# Side-chain swaps in a minibinder against a putative viral nuclease

The starting design was an 81-residue minibinder that sat along an exposed β-strand of its target, a putative nuclease from a viral metagenome. Its second strand paired with the target's backbone, while its third helix covered the neighbouring side chains. Every structure and binding outcome described here was computed, not measured.

Target sequence: MKENPYDDKYTRPYILKPTVIPDNFVLLQDTREARPLFTRIPKGLTVMSKTLSRGDYSILGQEENFCVERKASDIFSYVVDREKTIKKMKQFKQMEFVGLIIEGKETDLYQYQQFTKIHPESVRGALVSFQVRYGVHLFVGSRENCIRVLLDWAVKFWNIKHEV

Starting binder sequence: QENEVKVKSSSPEDVIEALEKTARENGVDPEEVVREFREEFARDPSKRENIMVRLLKKIFRKARGGKGEVNLRITVDDDNQ

A model of the two together, with the target as the first chain:
Amino acid sequence: MKENPYDDKYTRPYILKPTVIPDNFVLLQDTREARPLFTRIPKGLTVMSKTLSRGDYSILGQEENFCVERKASDIFSYVVDREKTIKKMKQFKQMEFVGLIIEGKETDLYQYQQFTKIHPESVRGALVSFQVRYGVHLFVGSRENCIRVLLDWAVKFWNIKHEV
Amino acid sequence: QENEVKVKSSSPEDVIEALEKTARENGVDPEEVVREFREEFARDPSKRENIMVRLLKKIFRKARGGKGEVNLRITVDDDNQ
Repeated sequence: MKENPYDDKYTRPYILKPTVIPDNFVLLQDTREARPLFTRIPKGLTVMSKTLSRGDYSILGQEENFCVERKASDIFSYVVDREKTIKKMKQFKQMEFVGLIIEGKETDLYQYQQFTKIHPESVRGALVSFQVRYGVHLFVGSRENCIRVLLDWAVKFWNIKHEV
Repeated sequence: QENEVKVKSSSPEDVIEALEKTARENGVDPEEVVREFREEFARDPSKRENIMVRLLKKIFRKARGGKGEVNLRITVDDDNQ
């Protein structure tokens, strides 16, 4: 029997299922996050706002082991202020998992900027260095995709920590 | 439907106050909730925030008449700094 090329599963995009949130999982959001990712809490998620020593997001009970840094247009400050950035990256290296989610389009990252004299190749080099030298997990995408990736990373990390 | 709870600090006293208030607002016995918190906190004081979240979820589930996913936003002020 030949497959029908117009079968519904081949003619439209698959939609990813929502991340399954464990009942005891609590996402931490730093109180200084001026524009938080979660304007509406996904079903089954608990978000606790409190001051974090590192990053913008973490997991209750894993504050010293897991964090995610969120950037948008402010990613360029990481390239400009090298001393501050290197100090932060060294603090991140002490953690088991560090993520960086950048809200935006990848092509916008590698453009000449009118507000700062950053060469696009310097941004490329910095992002590569964060990943290779400091082990930072990088994601660039829409707000919706940044939320999904954050939850996927955090829930997976939590599940691994609670394996029997 | 999103539920929101504000807690003055993560101190045990402020957590108990938030649990009592939330229980009363939702028609759940506050004395029973506080007793459960005290028992679990005594066993492991380092888990006070985990215990708080679990008990808050229990309150909201009871208020909704049973099982269900609870969407919860908690704000903890840093007045202890």

Binder Leu72, Ile74 and Val76 formed a ladder of backbone hydrogen bonds with target Leu45, Val47 and Ser49. The helix lay over a largely nonpolar patch, flanked by salt bridges to target Asp23 and Lys50. Below, target residues are always labelled as such, and all others belong to the binder. Each variant was built from and compared with the current lead, initially the starting design.

## The paired strand and its flanking charges

The first variant was Glu2→Val + Arg61→Lys + Leu72→Gln. Glu2 had rested on target Ile41, Arg61 had formed a salt bridge with target Asp23, and Leu72 had lain against target Thr46. Predicted affinity decreased sharply. Val2 kept its contact and Gln72 added a hydrogen bond to target Thr46, but Lys61 lost the bridge. The shorter reach of lysine, or the cost of partly burying a polar amide, may have been responsible.

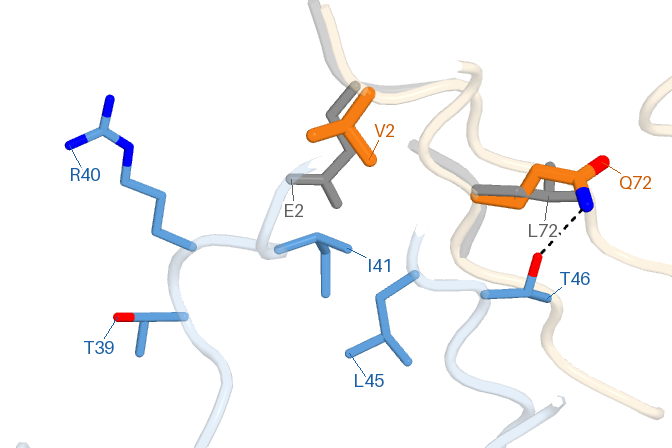
Leu72→Gln and Glu2→Val near target Ile41, Leu45 and Thr46, with old side chains gray, new ones orange and target residues blue. Here and below, any dashes link polar atoms that lie close in one sampled model; some don't hold up in repeat predictions, and the text doesn't count them.

Next came Glu49→Met + Met52→Arg + Ile74→Phe + Asp78→Glu. Glu49 had touched target Met48 and Leu60 and paired with target Lys50. Ile74 had leaned on target Met48, which Met52 only grazed, and Asp78 had hydrogen-bonded to target Thr51. The predicted loss was large. Phe74 reached target Thr46, but the other three new residues made little or no contact, and Lys57 lost its salt bridge. The bulky ring may have displaced the helix.

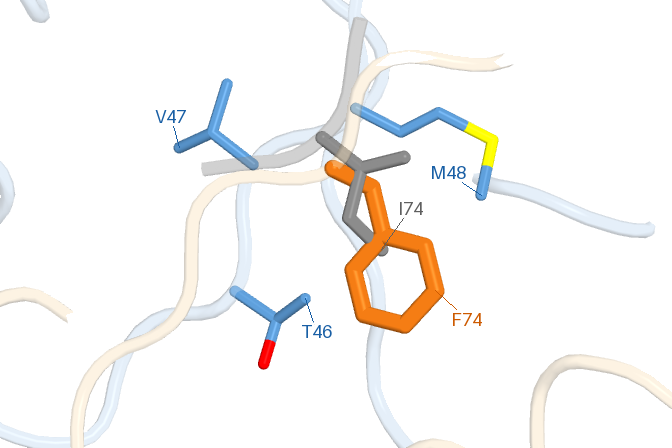
Ile74→Phe beside target Thr46, Val47 and Met48.

Val70→Thr + Asn71→Val + Ile74→Tyr changed the approach to the strand as well as its contact with target Met48. Val70 had been peripheral, whereas Asn71 had touched target Ile41 and Lys43 and bonded to the backbone of target Gly44. By the model, this variant was far less likely to bind. It could not be placed reliably, so crowding by tyrosine and the loss of a polar group at 71 are only guesses.

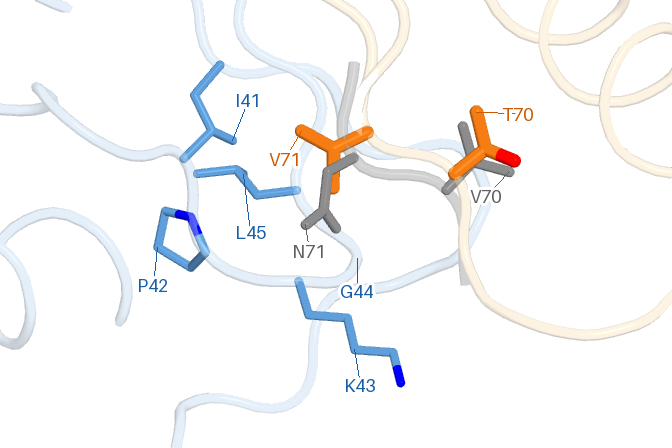
Asn71→Val and Val70→Thr with the target segment from Ile41 to Leu45.

Glu49→Asp + Arg61→Phe + Asp78→Leu replaced the polar partners of target Lys50, Asp23 and Thr51, respectively. Predicted affinity was lower. Asp49 preserved its salt bridge, but Phe61 and Leu78 found no lasting contact, and Val76 slipped out of its backbone pairing. The nonpolar replacements, unable to make the old polar bonds, seem the likelier cause.

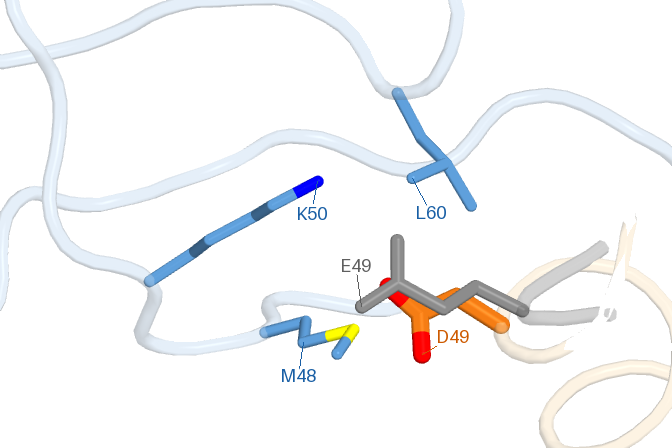
Glu49→Asp among target Met48, Lys50 and Leu60.

Leu72→Asn + Arg73→Met + Ile74→Arg rewrote the middle of the strand. Leu72 and Ile74 had covered target Thr46 and Met48, while Arg73 had lain on target Ile41 and bonded to the backbone of target Phe38. The combination was predicted to be very harmful, and no dependable bound arrangement emerged. Strand side chains alternate direction, so the swaps at 72 and 74 probably put an amide and a charge together on a face suited to hydrocarbon.

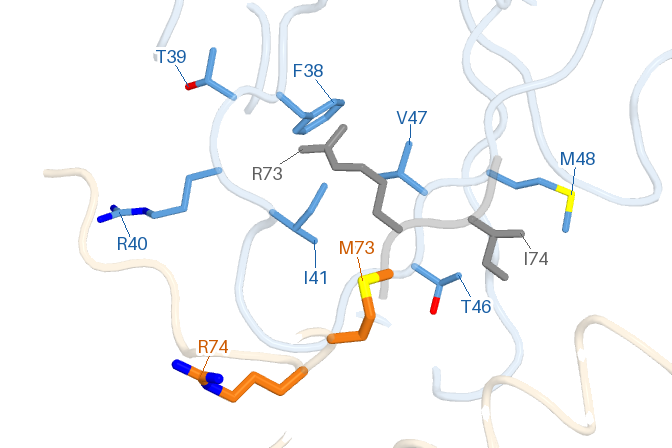
Ile74→Arg and Arg73→Met, overlaid on the starting design's pose, near target Phe38, Ile41 and Met48.

In Lys57→Tyr + Val70→His + Asp78→Thr, the outgoing lysine had held both the backbone and the carboxylate of target Asp23. Val70 had brushed target Gly44 and Leu45, and Asp78 had bonded to target Thr51. Predicted affinity decreased. Tyr57 hydrogen-bonded to target Thr46, while His70 and Thr78 made only glancing contact. Both salt bridges to target Asp23 disappeared, including that from Arg61, and one neutral bond was probably poor compensation.

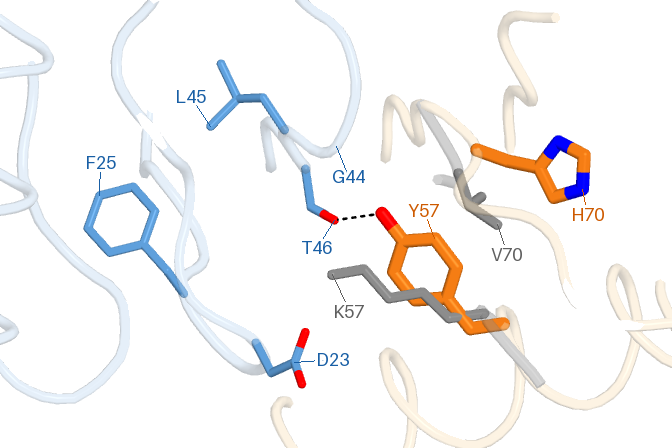
Lys57→Tyr and Val70→His near target Asp23, Gly44 and Thr46.

Glu2→Gln + Glu49→Ser + Leu72→Phe + Ile74→Phe altered residues that had met target Ile41, Lys50, Thr46 and Met48, respectively. Predicted affinity was much lower. Gln2 gained a bond to the backbone of target Ile41, but Ser49 touched only target Leu60, and Phe72 no longer paired with target Leu45. Two neighbouring rings may have been too large for the strand to lie properly.

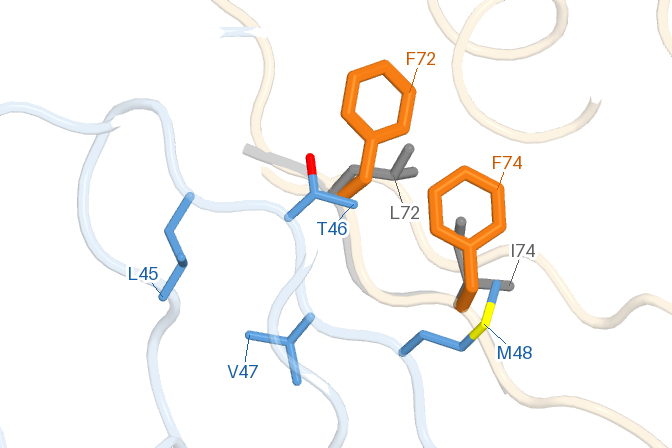
Ile74→Phe and Leu72→Phe along the target strand from Leu45 to Met48.

## The helix face and the entry to the strand

Glu49→Leu + Asn50→His + Glu69→Pro + Ile74→Val followed. Glu49 had bridged to target Lys50 but also sat near the like charge of target Glu63. Asn50 had touched target Leu60, Glu69 target Lys43 and Gly44, and Ile74 target Met48. Predicted affinity increased, and all four swaps passed into the current lead.

Leu49 now nestled against target Met48, Lys50 and Leu60, and His50 added a hydrogen bond to the backbone of target Leu60. Pro69 still touched target Lys43, and Val74 kept the isoleucine's contacts. Nonpolar packing, the new bond or a stiffer loop could each have contributed, but none was tested alone.

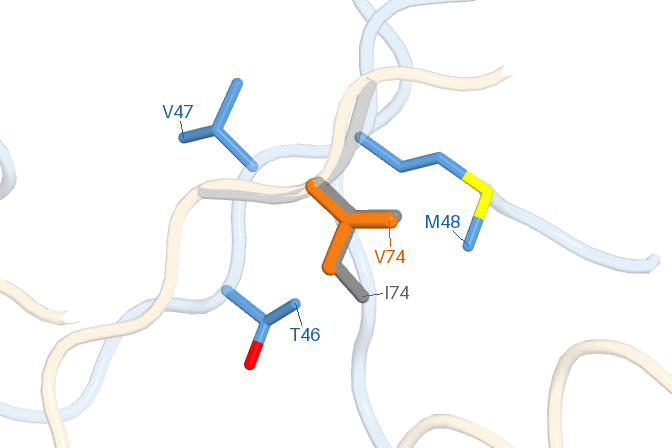
Ile74→Val opposite target Thr46, Val47 and Met48.

Asn26→Met + Arg54→Met + Asn71→Thr changed two residues with no stable target contact, plus the asparagine beside target Ile41, Lys43 and Gly44. The result was a predicted gain, making this the current lead. Met54 settled against target Asp23 and Asn24, while Met26 stayed out of the interface. Thr71 let go of target Lys43 but kept the other contacts. The added packing at 54 and threonine's preference for strands are both plausible explanations.

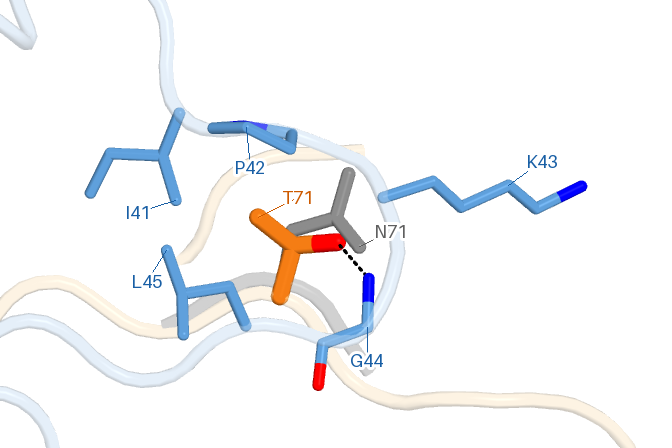
Asn71→Thr beside target Ile41, Lys43 and Gly44.

Leu49→Ile + Arg61→His + Val76→His replaced the leucine on target Met48, Lys50 and Leu60, the arginine on target Asp23, and the valine on target Met48 and Ser49. A large predicted loss followed. Ile49 missed target Lys50, His76 lost its backbone pairing, and neither salt bridge to target Asp23 survived. Histidine is shorter than arginine and usually neutral, so it probably could not anchor the helix in the same way.

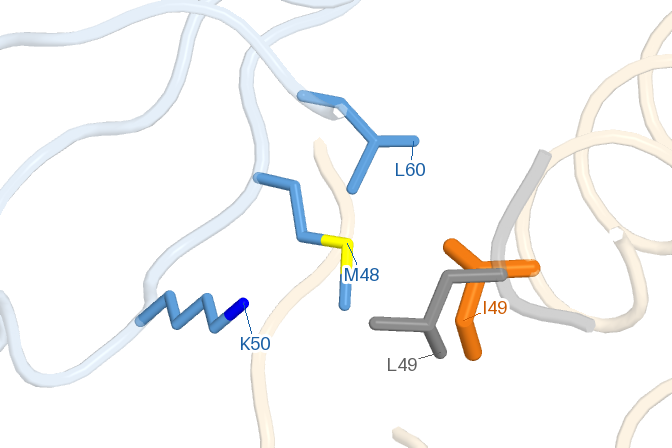
Leu49→Ile among target Met48, Lys50 and Leu60.

Leu49→Met + Lys57→Arg + Val70→Ile + Leu72→His revisited that leucine and the peripheral Val70. In the current lead, Lys57 bonded to target Asp23 and Thr46, and Leu72 lay against the latter. Predicted affinity fell steeply. Met49 lost touch with target Lys50, Ile70 remained marginal, and Arg57 made hydrogen bonds but no salt bridge. His72 bonded to target Thr46, much as glutamine had, again suggesting that a polar bond there was no substitute for leucine.

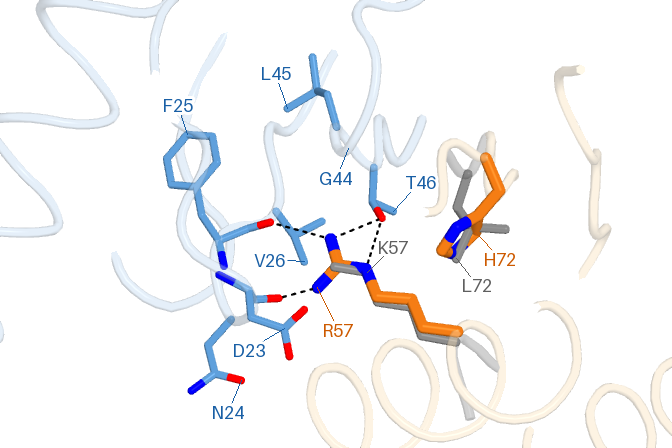
Leu72→His and Lys57→Arg around target Asp23, Phe25 and Thr46.

With Leu49→Phe + Leu72→Phe + Arg73→Gln, the leucines on target Lys50 and Thr46 changed along with an arginine that bonded to the backbone of target Phe38 and Thr39. The model rated binding less likely. Gln73 made neither bond, Phe49 missed target Lys50, and Phe72 again lacked the pairing with target Leu45. That recurrence suggests the phenyl ring fitted poorly at 72.

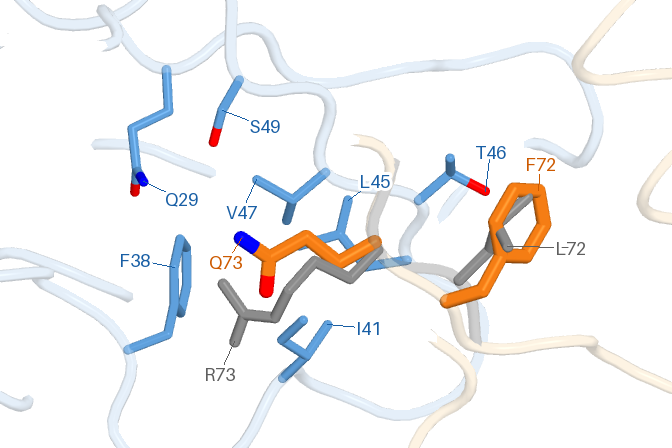
Leu72→Phe and Arg73→Gln near target Phe38, Ile41, Leu45 and Thr46.

## Around target Met48 and Leu60

Glu13→Asp + Arg48→Pro + Val74→Ile combined two positions outside the interface with the valine on target Met48. Predicted affinity was essentially unchanged, and the current lead stayed. Ile74 reproduced the valine's contacts, which suggests that the earlier swap to valine had contributed little by itself.

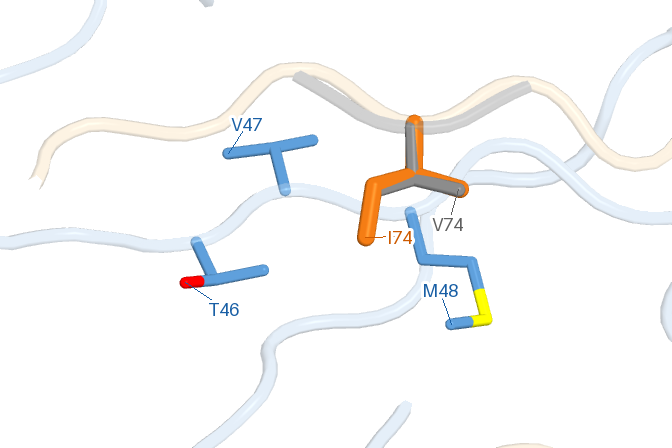
Val74→Ile facing target Thr46, Val47 and Met48.

Glu2→Leu + Val53→Ala + Val74→Met came next. Glu2 had bonded to the backbone of target Ile41, Val53 had rested on target Val26 and Thr46, and Val74 on target Met48. The set was predicted to be harmless, though it was not carried forward. Leu2 and Ala53 made only faint contact, so their predecessors were apparently dispensable. Met74 preserved both packing and pairing, perhaps because its flexible chain could adapt to the space.

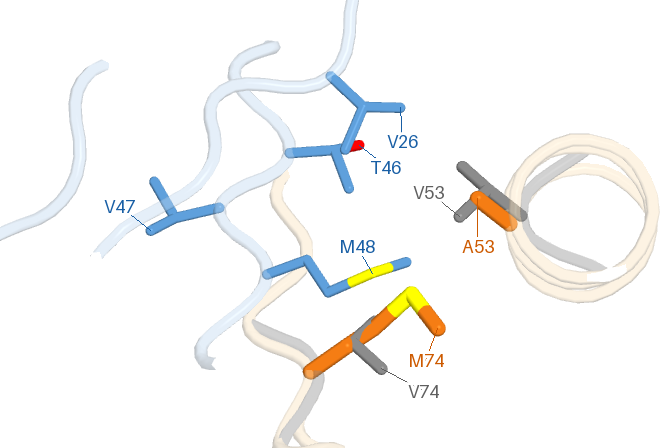
Val74→Met and Val53→Ala near target Val26, Thr46 and Met48.

Leu49→Glu + Val53→Ala + Arg73→Lys exchanged the leucine beside target Lys50, the valine on target Val26, and the arginine bonded to target Phe38 and Thr39. Predicted affinity held about level, leaving the current lead in place. Glu49 recovered its salt bridge, Ala53 made little contact, and Lys73 kept only its packing against target Ile41. His50 moved its hydrogen bond from target Leu60 to target Asn24. Charge pairing and nonpolar packing may therefore be comparable options at 49.

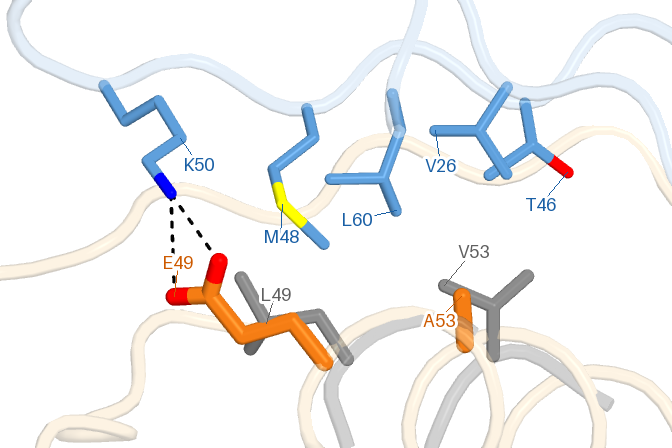
Leu49→Glu and Val53→Ala with target Val26, Met48, Lys50 and Leu60.

In His50→Trp + Lys57→Arg + Val76→Thr, the old residues had bonded to the backbones of target Leu60, Asp23 and Ser49, respectively. The swaps were predicted to be harmful. All three bonds vanished, although Trp50 spread across target Asn24, Leu60 and Trp158 and Arg57 kept the salt bridge. Thr76 lost steady contact altogether despite being close to valine in shape, perhaps because its hydroxyl suited target Met48 poorly.

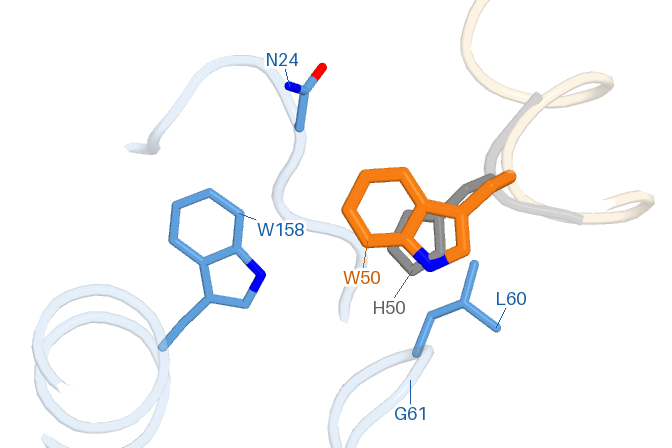
His50→Trp beside target Asn24, Leu60 and Trp158.

Glu2→Met + Val74→Tyr + Val76→Phe replaced the glutamate on target Ile41 and both strand valines on target Met48. Predicted affinity decreased greatly. Met2 kept its packing without the hydrogen bond. Both rings touched target Met48, but Phe76 no longer paired with target Ser49. Aromatic bulk probably pushed that end of the strand away.

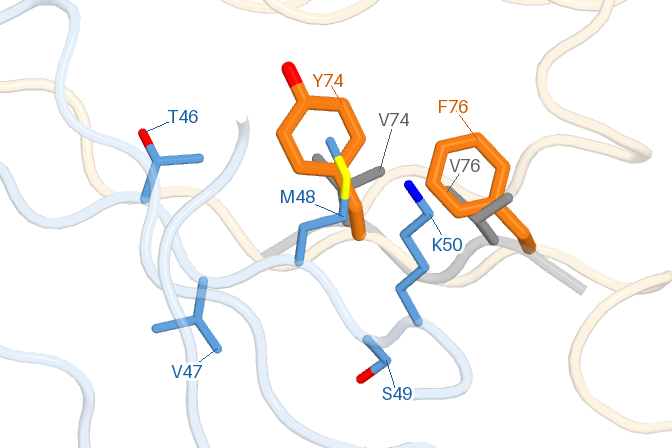
Val74→Tyr and Val76→Phe along the target strand from Thr46 to Lys50.

His50→Leu + Lys57→Tyr + Val76→His returned to the partners of target Leu60, Asp23 and Ser49. This variant was less likely to bind, by the model. Leu50 touched only target Asn24, Tyr57 engaged only target Thr46, and His76 merely skimmed target Ser49. Giving up three attachments at once probably explains the result, though their shares cannot be separated.

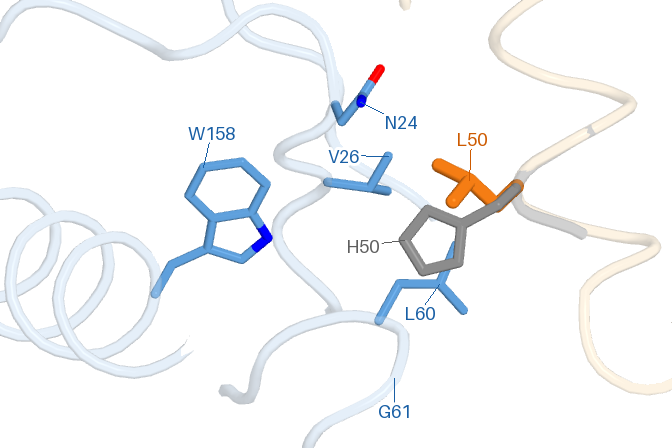
His50→Leu near target Asn24, Val26 and Leu60.

## The interface as a whole

The best design overall carried Asn26→Met + Glu49→Leu + Asn50→His + Arg54→Met + Glu69→Pro + Asn71→Thr + Ile74→Val. Its predicted affinity was higher than the starting design's, and its interface was modelled with confidence.

Final binder sequence: QENEVKVKSSSPEDVIEALEKTAREMGVDPEEVVREFREEFARDPSKRLHIMVMLLKKIFRKARGGKGPVTLRVTVDDDNQ

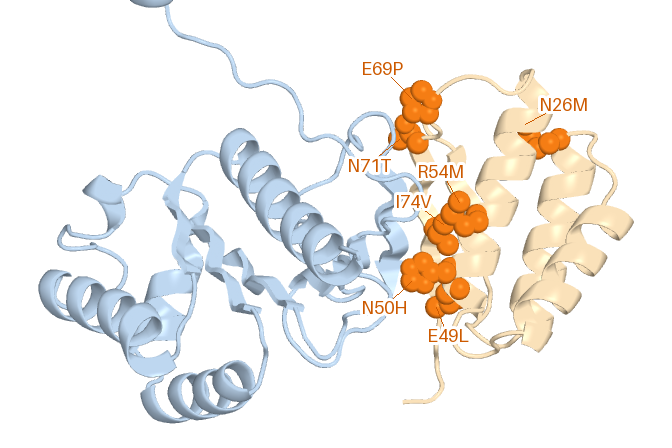
The final complex, with the target pale blue, the binder pale orange and side chains that differ from the start shown as orange spheres.

Because swaps always came in groups, the preferences of single positions remain inferences. The predictions favored a binder strand fully paired with target Leu45, Val47 and Ser49 and lined with modest nonpolar side chains: leucine at 72, valine, isoleucine or methionine at 74, and valine at 76. On the helix, they favored keeping Lys57 and Arg61 against target Asp23, since every variant that changed either had lower predicted affinity, even when the charge was preserved.

Around that core, the model favored leucine or glutamate at 49, histidine at 50 within reach of the target backbone, methionine at 54, proline at 69 and threonine at 71. Positions 2 and 53 appeared forgiving, and 73 accepted lysine. The predictions argued against aromatic, polar or charged residues at 72, 74 and 76, and against trading backbone pairing or the salt bridges to target Asp23 for extra contacts from a larger side chain.